The target is an HdeA/HdeB family protein from Thalassovita: MIRALTRALTIAALVTAAPALAETAQERQQRCGIQTGIVQQAVTLRAGRKSQKGATRRILRSDAIAGTKYERNVDILVQWVYGLPQDQLTDDTVTTFEAACNDYKQ

The starting binder is a nanobody, numbered sequentially along its chain: QVQLVESGGSLVQPGGSLRLSCAASGRTFLISAVGWFRQAPGKEREFVAAITLSDGSTNYADSAKGRFTLSRDNTKNTVYLQMNSLKPDDTAVYYCAALLPFSIDRGEESYSYWGQGTQVTVSS

The two are predicted to dock like this:
Amino acid sequence: MIRALTRALTIAALVTAAPALAETAQERQQRCGIQTGIVQQAVTLRAGRKSQKGATRRILRSDAIAGTKYERNVDILVQWVYGLPQDQLTDDTVTTFEAACNDYKQ
Amino acid sequence: QVQLVESGGSLVQPGGSLRLSCAASGRTFLISAVGWFRQAPGKEREFVAAITLSDGSTNYADSAKGRFTLSRDNTKNTVYLQMNSLKPDDTAVYYCAALLPFSIDRGEESYSYWGQGTQVTVSS
């Protein structure tokens, strides 16, 4: 008895790695909304006389930030807010930050 | 929307000094730090030094420590790199770059706006 070897013909799908995608406009608006939220919190905490380190720790522990990729950005945003002249701790500065963020294509 | 212009690059003898300037315009209040980078022919661009504008703190590459000094004039939106004890190995195009606070990336990729560069040549 001759054993017939059946070979299953598998069609190999060509898998190409997708190139790294640039940030979409919707993704940028989402990022800028979150980062503006960090800036707004930092402005509020500085106005309430919290230290820069205290503000950074509080924001890092918040539900919106903890465990997200934005953790690595909190220290830079808080430091920037705490370096502003006192007369620039205003809602206008927060809205200007968001506008500049949306103009920056990552 | 930040523009940066470097100036002050020149030919200088070994042991000499130069001061580079980085002048910023546009939305300059958004700048959180200014960094200096350099690129020698046939080499990758490398970090030289950076200054955080909020507190004036500085960070230097090992090759720059003790020889290079950053300073700033916030009234002119200008950062200066004082380079002393220059060596032939310091020959490069020097770039300034601005760190804005909303980039999530780290290292050189965090710097969003770049100048066109200024040539520094150290030779006998």
């Amino acid at each position: 008895m001759i054993r017939a070897l059946t070979r299953a013909l598998t069609i190999a799908a060509l898998v190409t790695a997708a190139p790294a995608l640039a940030e979409t406009a919707q993704e940028r608006q989402q990022r800028c909304g979150i980062q503006t939220g960090i800036v707004q919190q930092a402005v509020t905490l500085r106005a309430g006389r919290k230290s820069q380190k205290g503000a950074t720790r509080r924001i890092l522990r918040s539900d919106a930030i903890a465990g997200t990729k934005y953790e690595r950005n909190v220290d830079i945003l808080v430091q920037w807010v705490y370096g502003l002249p006192q007369d620039q701790l205003t809602d206008d500065t927060v809205t200007t930050f968001e506008a500049a963020c949306n103009d920056y294509k990552q | 929307q930040v523009q940066l212009v470097e100036s002050g690059g020149s030919l200088v003898q070994p042991g000499g000094s130069l001061r580079l300037s980085c002048a910023a315009s546009g939305r300059t209040f958004l700048i959180s730090a200014v960094g200096w980078f350099r690129q020698a022919p046939g080499k990758e661009r490398e970090f030289v030094a950076a200054i955080t504008l909020s507190d004036g703190s500085t960070n230097y590459a090992d090759s720059a420590k003790g020889r290079f000094t950053l300073s700033r004039d916030n009234t002119k939106n200008t950062v200066y790199l004082q380079m002393n004890s220059l060596k032939p190995d310091d020959t490069a195009v020097y770039y300034c770059a601005a760190l804005l606070p909303f980039s999530i990336d780290r290292g050189e990729e965090s710097y969003s706006y770049w100048g066109q560069g200024t040539q520094v040549t150290v030779s006998s």

Every structure and binding outcome here comes from prediction, and nothing has been measured.

What does L30→R do in the nanobody's CDR1 loop? Computed binding drops sharply. The leucine rests against the target's W80 and A100, whereas with arginine the complex cannot be modelled reliably. A charged side chain probably suits this nonpolar patch poorly.

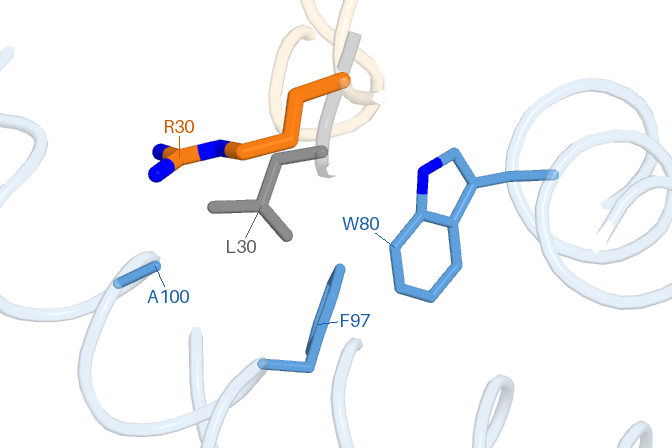
L30→R beside target W80, F97 and A100, with the old side chain in gray, the new one in orange and the target's residues in blue. These views use one predicted model apiece and draw its polar contacts as dashes; only those that persist from model to model count as bonds in the text.

How does T52→V + F102→W fare? The pair scores above the starting design and becomes the running best. In CDR2, valine packs against target Q79, which threonine only grazed. In CDR3, tryptophan keeps phenylalanine's contacts with target F97, A100, C101 and Y104 and the backbone hydrogen bond to Q35, though not the one to R31. Binder D105 and R106 also gain salt bridges to target R72 and D75. A broader ring may fill the site better, but either substitution could be responsible.

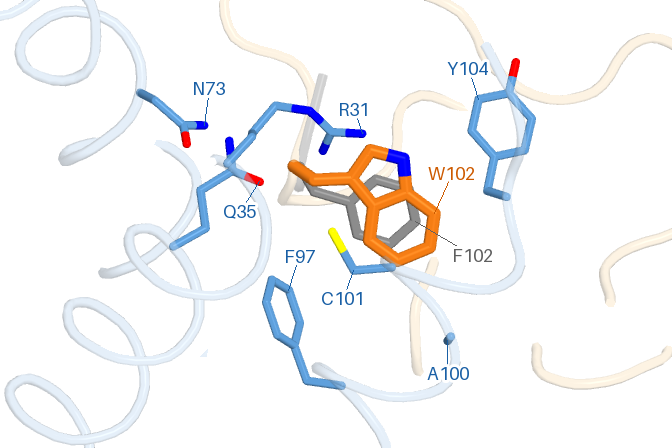
F102→W among target R31, Q35, F97, A100, C101 and Y104.

What about W102→Y? It is predicted to weaken binding. Tyrosine touches the same nonpolar group of target residues, but its backbone hydrogen bond moves from target Q35 to R31, and binder P101 and S103 lose theirs to target N73. The smaller ring may seat the loop less well, so tryptophan stays.

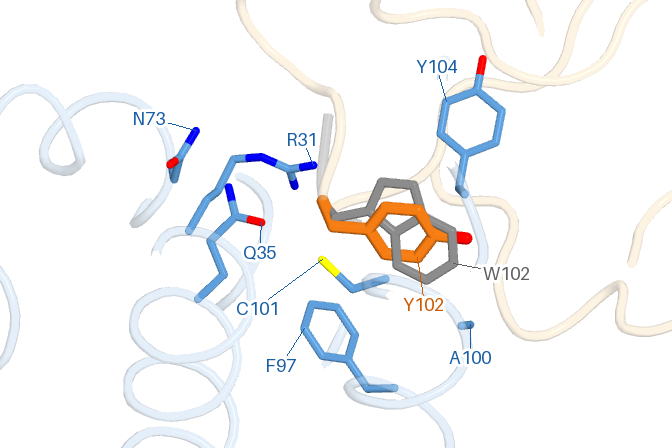
W102→Y with target R31, Q35, N73, F97 and Y104.

And W102→D? Predicted affinity is much lower. Aspartate forms a salt bridge with target R31 and still touches F97 and C101, but gives up A100 and Y104. The new charge pair apparently cannot repay the loss of a large ring on a mostly nonpolar surface.

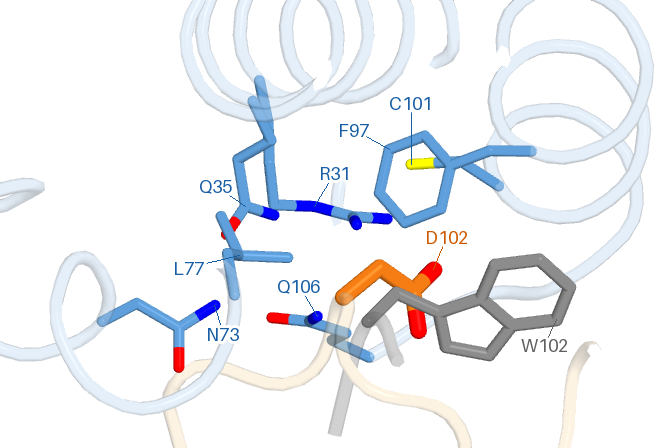
W102→D with target R31, Q35, F97 and C101.

Does I31→L matter in CDR1? Computed binding is essentially unchanged, and the running best stands. Both side chains only brush target W80, so exchanging them plausibly costs little, even though binder L30 loses its own contact with W80.

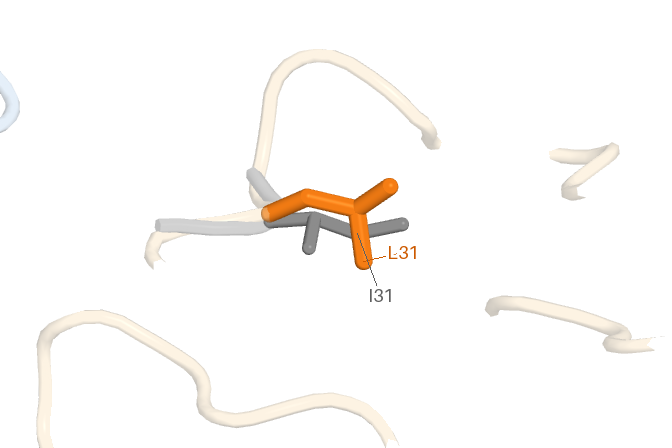
I31→L, with no target residue near enough to be drawn.

What happens with F29→W + L100→Y? The pair scores below the running best. In CDR1, tryptophan adds target L84 and T93 to phenylalanine's contacts with W80 and T96. In CDR3, tyrosine reaches target Y104, where leucine only skimmed I76. However, binder L30 comes off target W80, and binder S103 loses its backbone hydrogen bond to target N73. The added bulk may displace its neighbors, though neither substitution can be singled out.

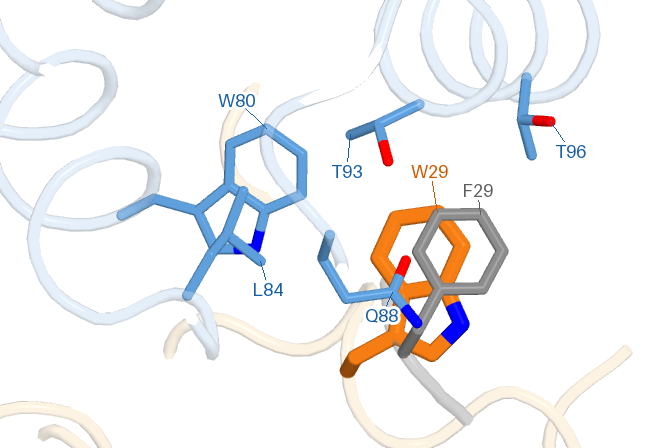
F29→W near target W80, L84, T93 and T96.

How does F29→L compare? It is favored by the calculation and becomes the running best. Leucine keeps the backbone hydrogen bond to target W80, but packs against L84 and Q88 instead of W80 and T96. Binder P101 also picks up target L77. A branched side chain seems to fit this edge of the site better than a flat ring.

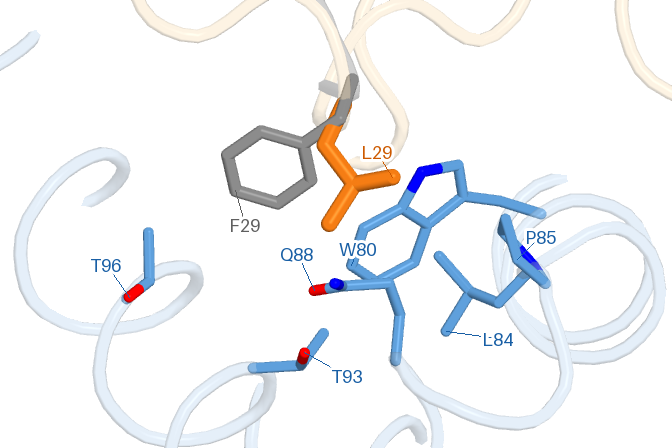
F29→L with target W80, L84, Q88 and T96.

Next door, what does L30→F do? Computed binding goes down, so leucine is kept. At this stage leucine lies against target W80 and F97, and phenylalanine adds T96 and A100. Yet binder L29 loses target Q88, and binder P101 loses target L77. The ring may gain its contacts by pushing the surrounding loops out of place.

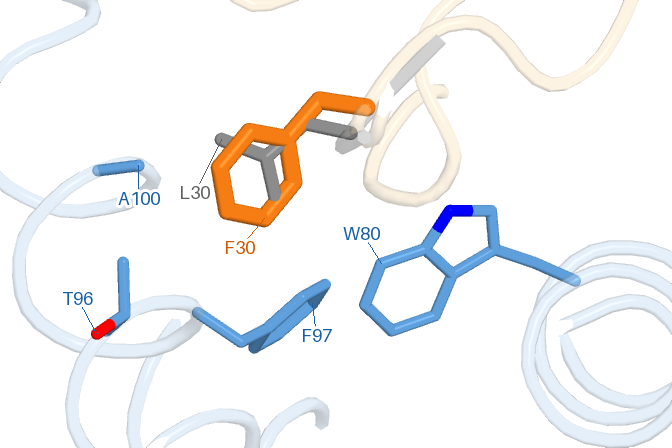
L30→F against target W80, T96, F97 and A100.

What comes of L30→Y + L100→W? The combination is strongly disfavored by the calculation. Tyrosine keeps target W80 and F97, adds T96 and hydrogen-bonds to the backbone of T93, while tryptophan reaches target Y104. Meanwhile, binder S112 loses its backbone hydrogen bond to that Y104, binder Y113 stops packing on it, and binder P101 leaves target L77. Crowding is a plausible cause, at either position or both.

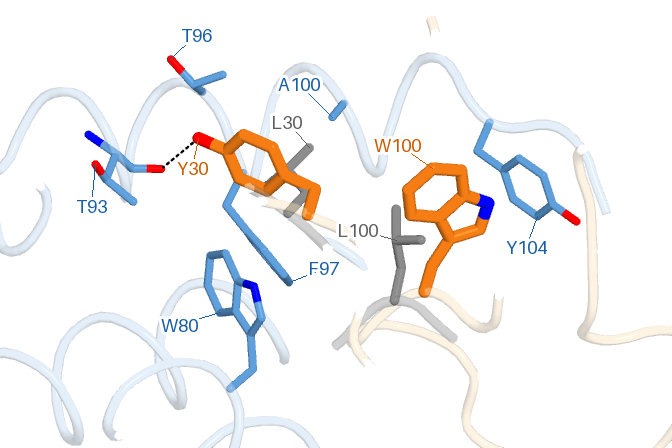
L30→Y + L100→W with target W80, T93, F97 and Y104.

How about L29→A + P101→F? This scores far below the running best, and no dependable pose emerges. Alanine removes most of the side chain that met target L84 and Q88. Phenylalanine replaces a compact, rigid CDR3 proline tucked against target L77, W80 and F97. Lost packing, excess bulk or an altered loop shape could each contribute.

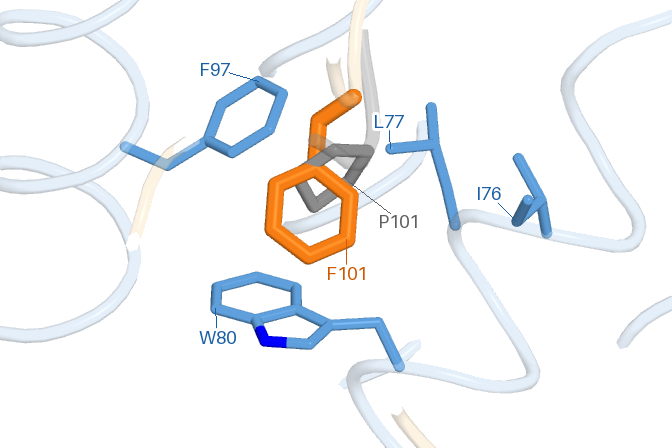
P101→F beside target I76, L77, W80 and F97.

What is the effect of L30→A + Y111→R? Predicted affinity is far lower, again without a trustworthy model of the complex. Binder L30 had covered target W80 and F97, whereas Y111 in CDR3 hardly met target Y104. That makes the shortened leucine a natural suspect, but the new charge could matter too.

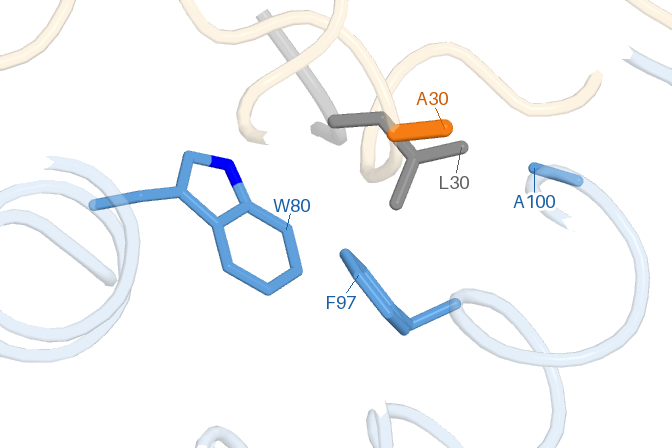
L30→A near target W80, F97 and A100.

Does G107→S in CDR3 make a difference? It is predicted to strengthen binding and is carried forward as the running best. Neither residue holds a steady contact with the target, but the loop's hydrogen bonds rearrange. The backbone of binder W102 switches from target Q35 to N73, binder P101 and S103 release N73, and binder R106 bonds to target Q79. Serine is less flexible than glycine and may steady a useful loop shape, though the contacts alone do not explain the gain.

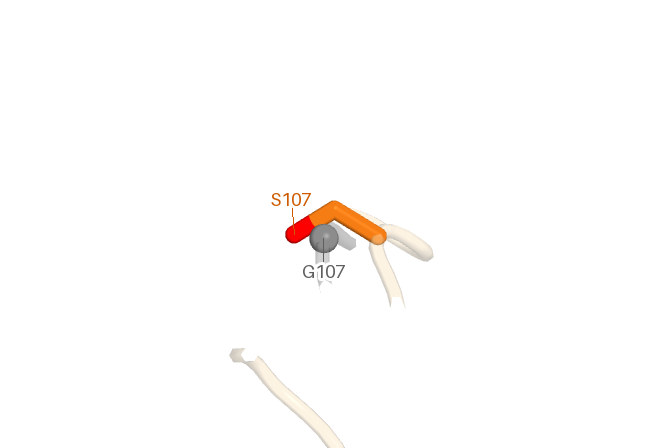
G107→S, with no target residue close enough to appear.

What does L29→F + W102→F bring? Computed binding falls steeply. With both starting phenylalanines restored, position 29 trades target L84 and Q88 for W80 and T96. Position 102 keeps its packing partners, but its backbone bonds to target Q35 instead of N73. Binder L30 also loses target W80 and F97, and binder P101 loses target L77, suggesting that the nonpolar center fits less well.

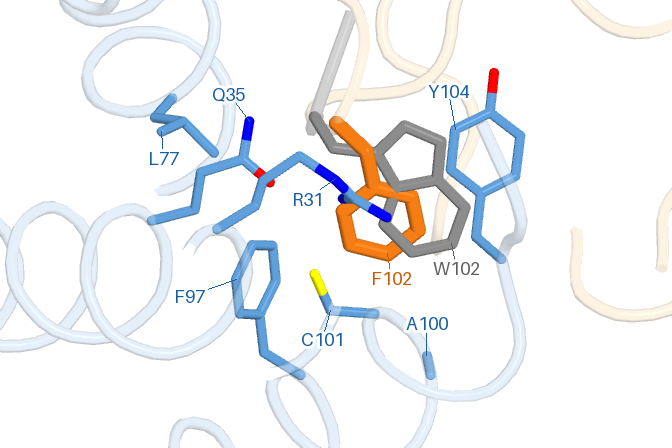
W102→F with target Q35, L77, F97, A100, C101 and Y104.

And W102→F + D105→L? The pair is predicted to weaken binding greatly, and its pose is too uncertain to read. It shrinks the ring that covered target F97, A100, C101 and Y104, and removes the CDR3 charge that paired with target R72. Either loss could matter, and this round cannot separate them.

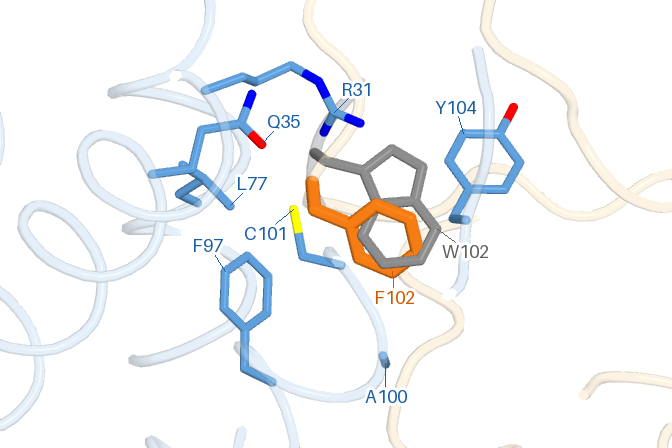
W102→F near target R31, F97, C101 and Y104.

What does L29→F do alone? It scores below the running best. Phenylalanine again moves from target L84 and Q88 to W80 and T96, and binder R27 loses both its contact with target A100 and its salt bridge to D103. This confirms the computed preference for leucine. The drop is smaller than when W102→F came with it, which suggests that the tryptophan contributes as well.

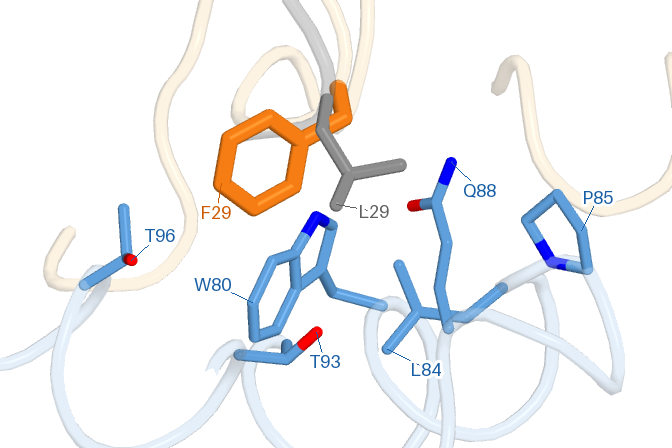
L29→F with target W80, L84, Q88 and T96.

How does S32→I in CDR1 turn out? It scores about level with the running best and is not adopted. Serine lies at the fringe of target I76 and W80, while isoleucine packs against both and Q79, and binder S54 gains a contact with target G83. The contacts do not show why this extra packing brings no computed benefit.

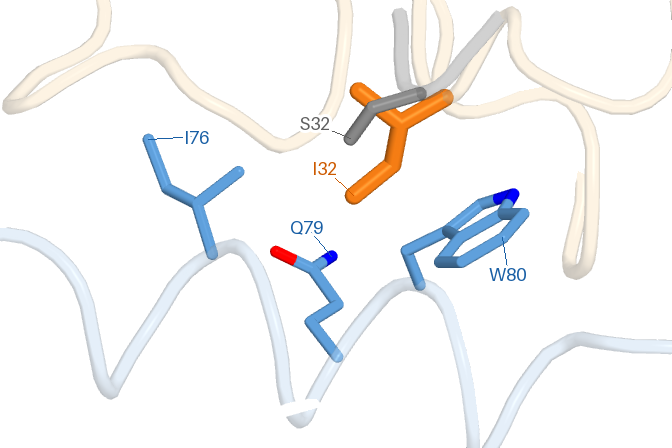
S32→I beside target I76, Q79 and W80.

The best design overall carries F29→L + T52→V + F102→W + G107→S. It scores far above the starting nanobody, and its interface is predicted with confidence: QVQLVESGGSLVQPGGSLRLSCAASGRTLLISAVGWFRQAPGKEREFVAAIVLSDGSTNYADSAKGRFTLSRDNTKNTVYLQMNSLKPDDTAVYYCAALLPWSIDRSEESYSYWGQGTQVTVSS

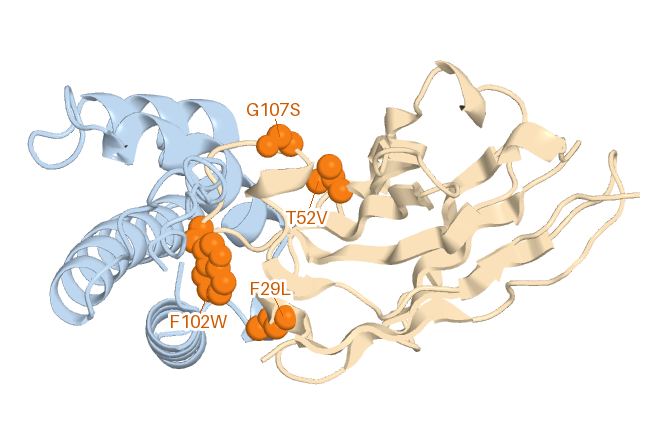
The final complex, with the target in pale blue, the binder in pale orange and the side chains that differ from the start as orange spheres.

The predictions favor a binder that covers the target's nonpolar surface around W80 and F97 with well-sized side chains. In CDR1, that means leucine at 29, against target L84 and Q88, and leucine at 30, against target W80 and F97. In CDR3, it means a large aromatic at 102, with tryptophan the best of those tried, spanning target F97, A100, C101 and Y104. The compact P101 beside it meets target L77, W80 and F97, though it was never changed alone.

Around this center, the favored design pairs binder R27 with target D103 and binder D105 with target R72. Binder R106 hydrogen-bonds to target Q79, and binder S112 and Y113 rest on target Y104. Serine is preferred to glycine at binder position 107, probably through loop shape, while the value of V52 by itself remains untested.

The calculations argue against arginine at binder position 30, aspartate or a smaller ring at 102, and aromatic rings at 29 or 30. Larger rings at 100 and alanine at 29 or 30 appear only in disfavored pairs, so they call for caution. Added contacts alone are a poor guide here, since they often come at the expense of those a neighbor already makes.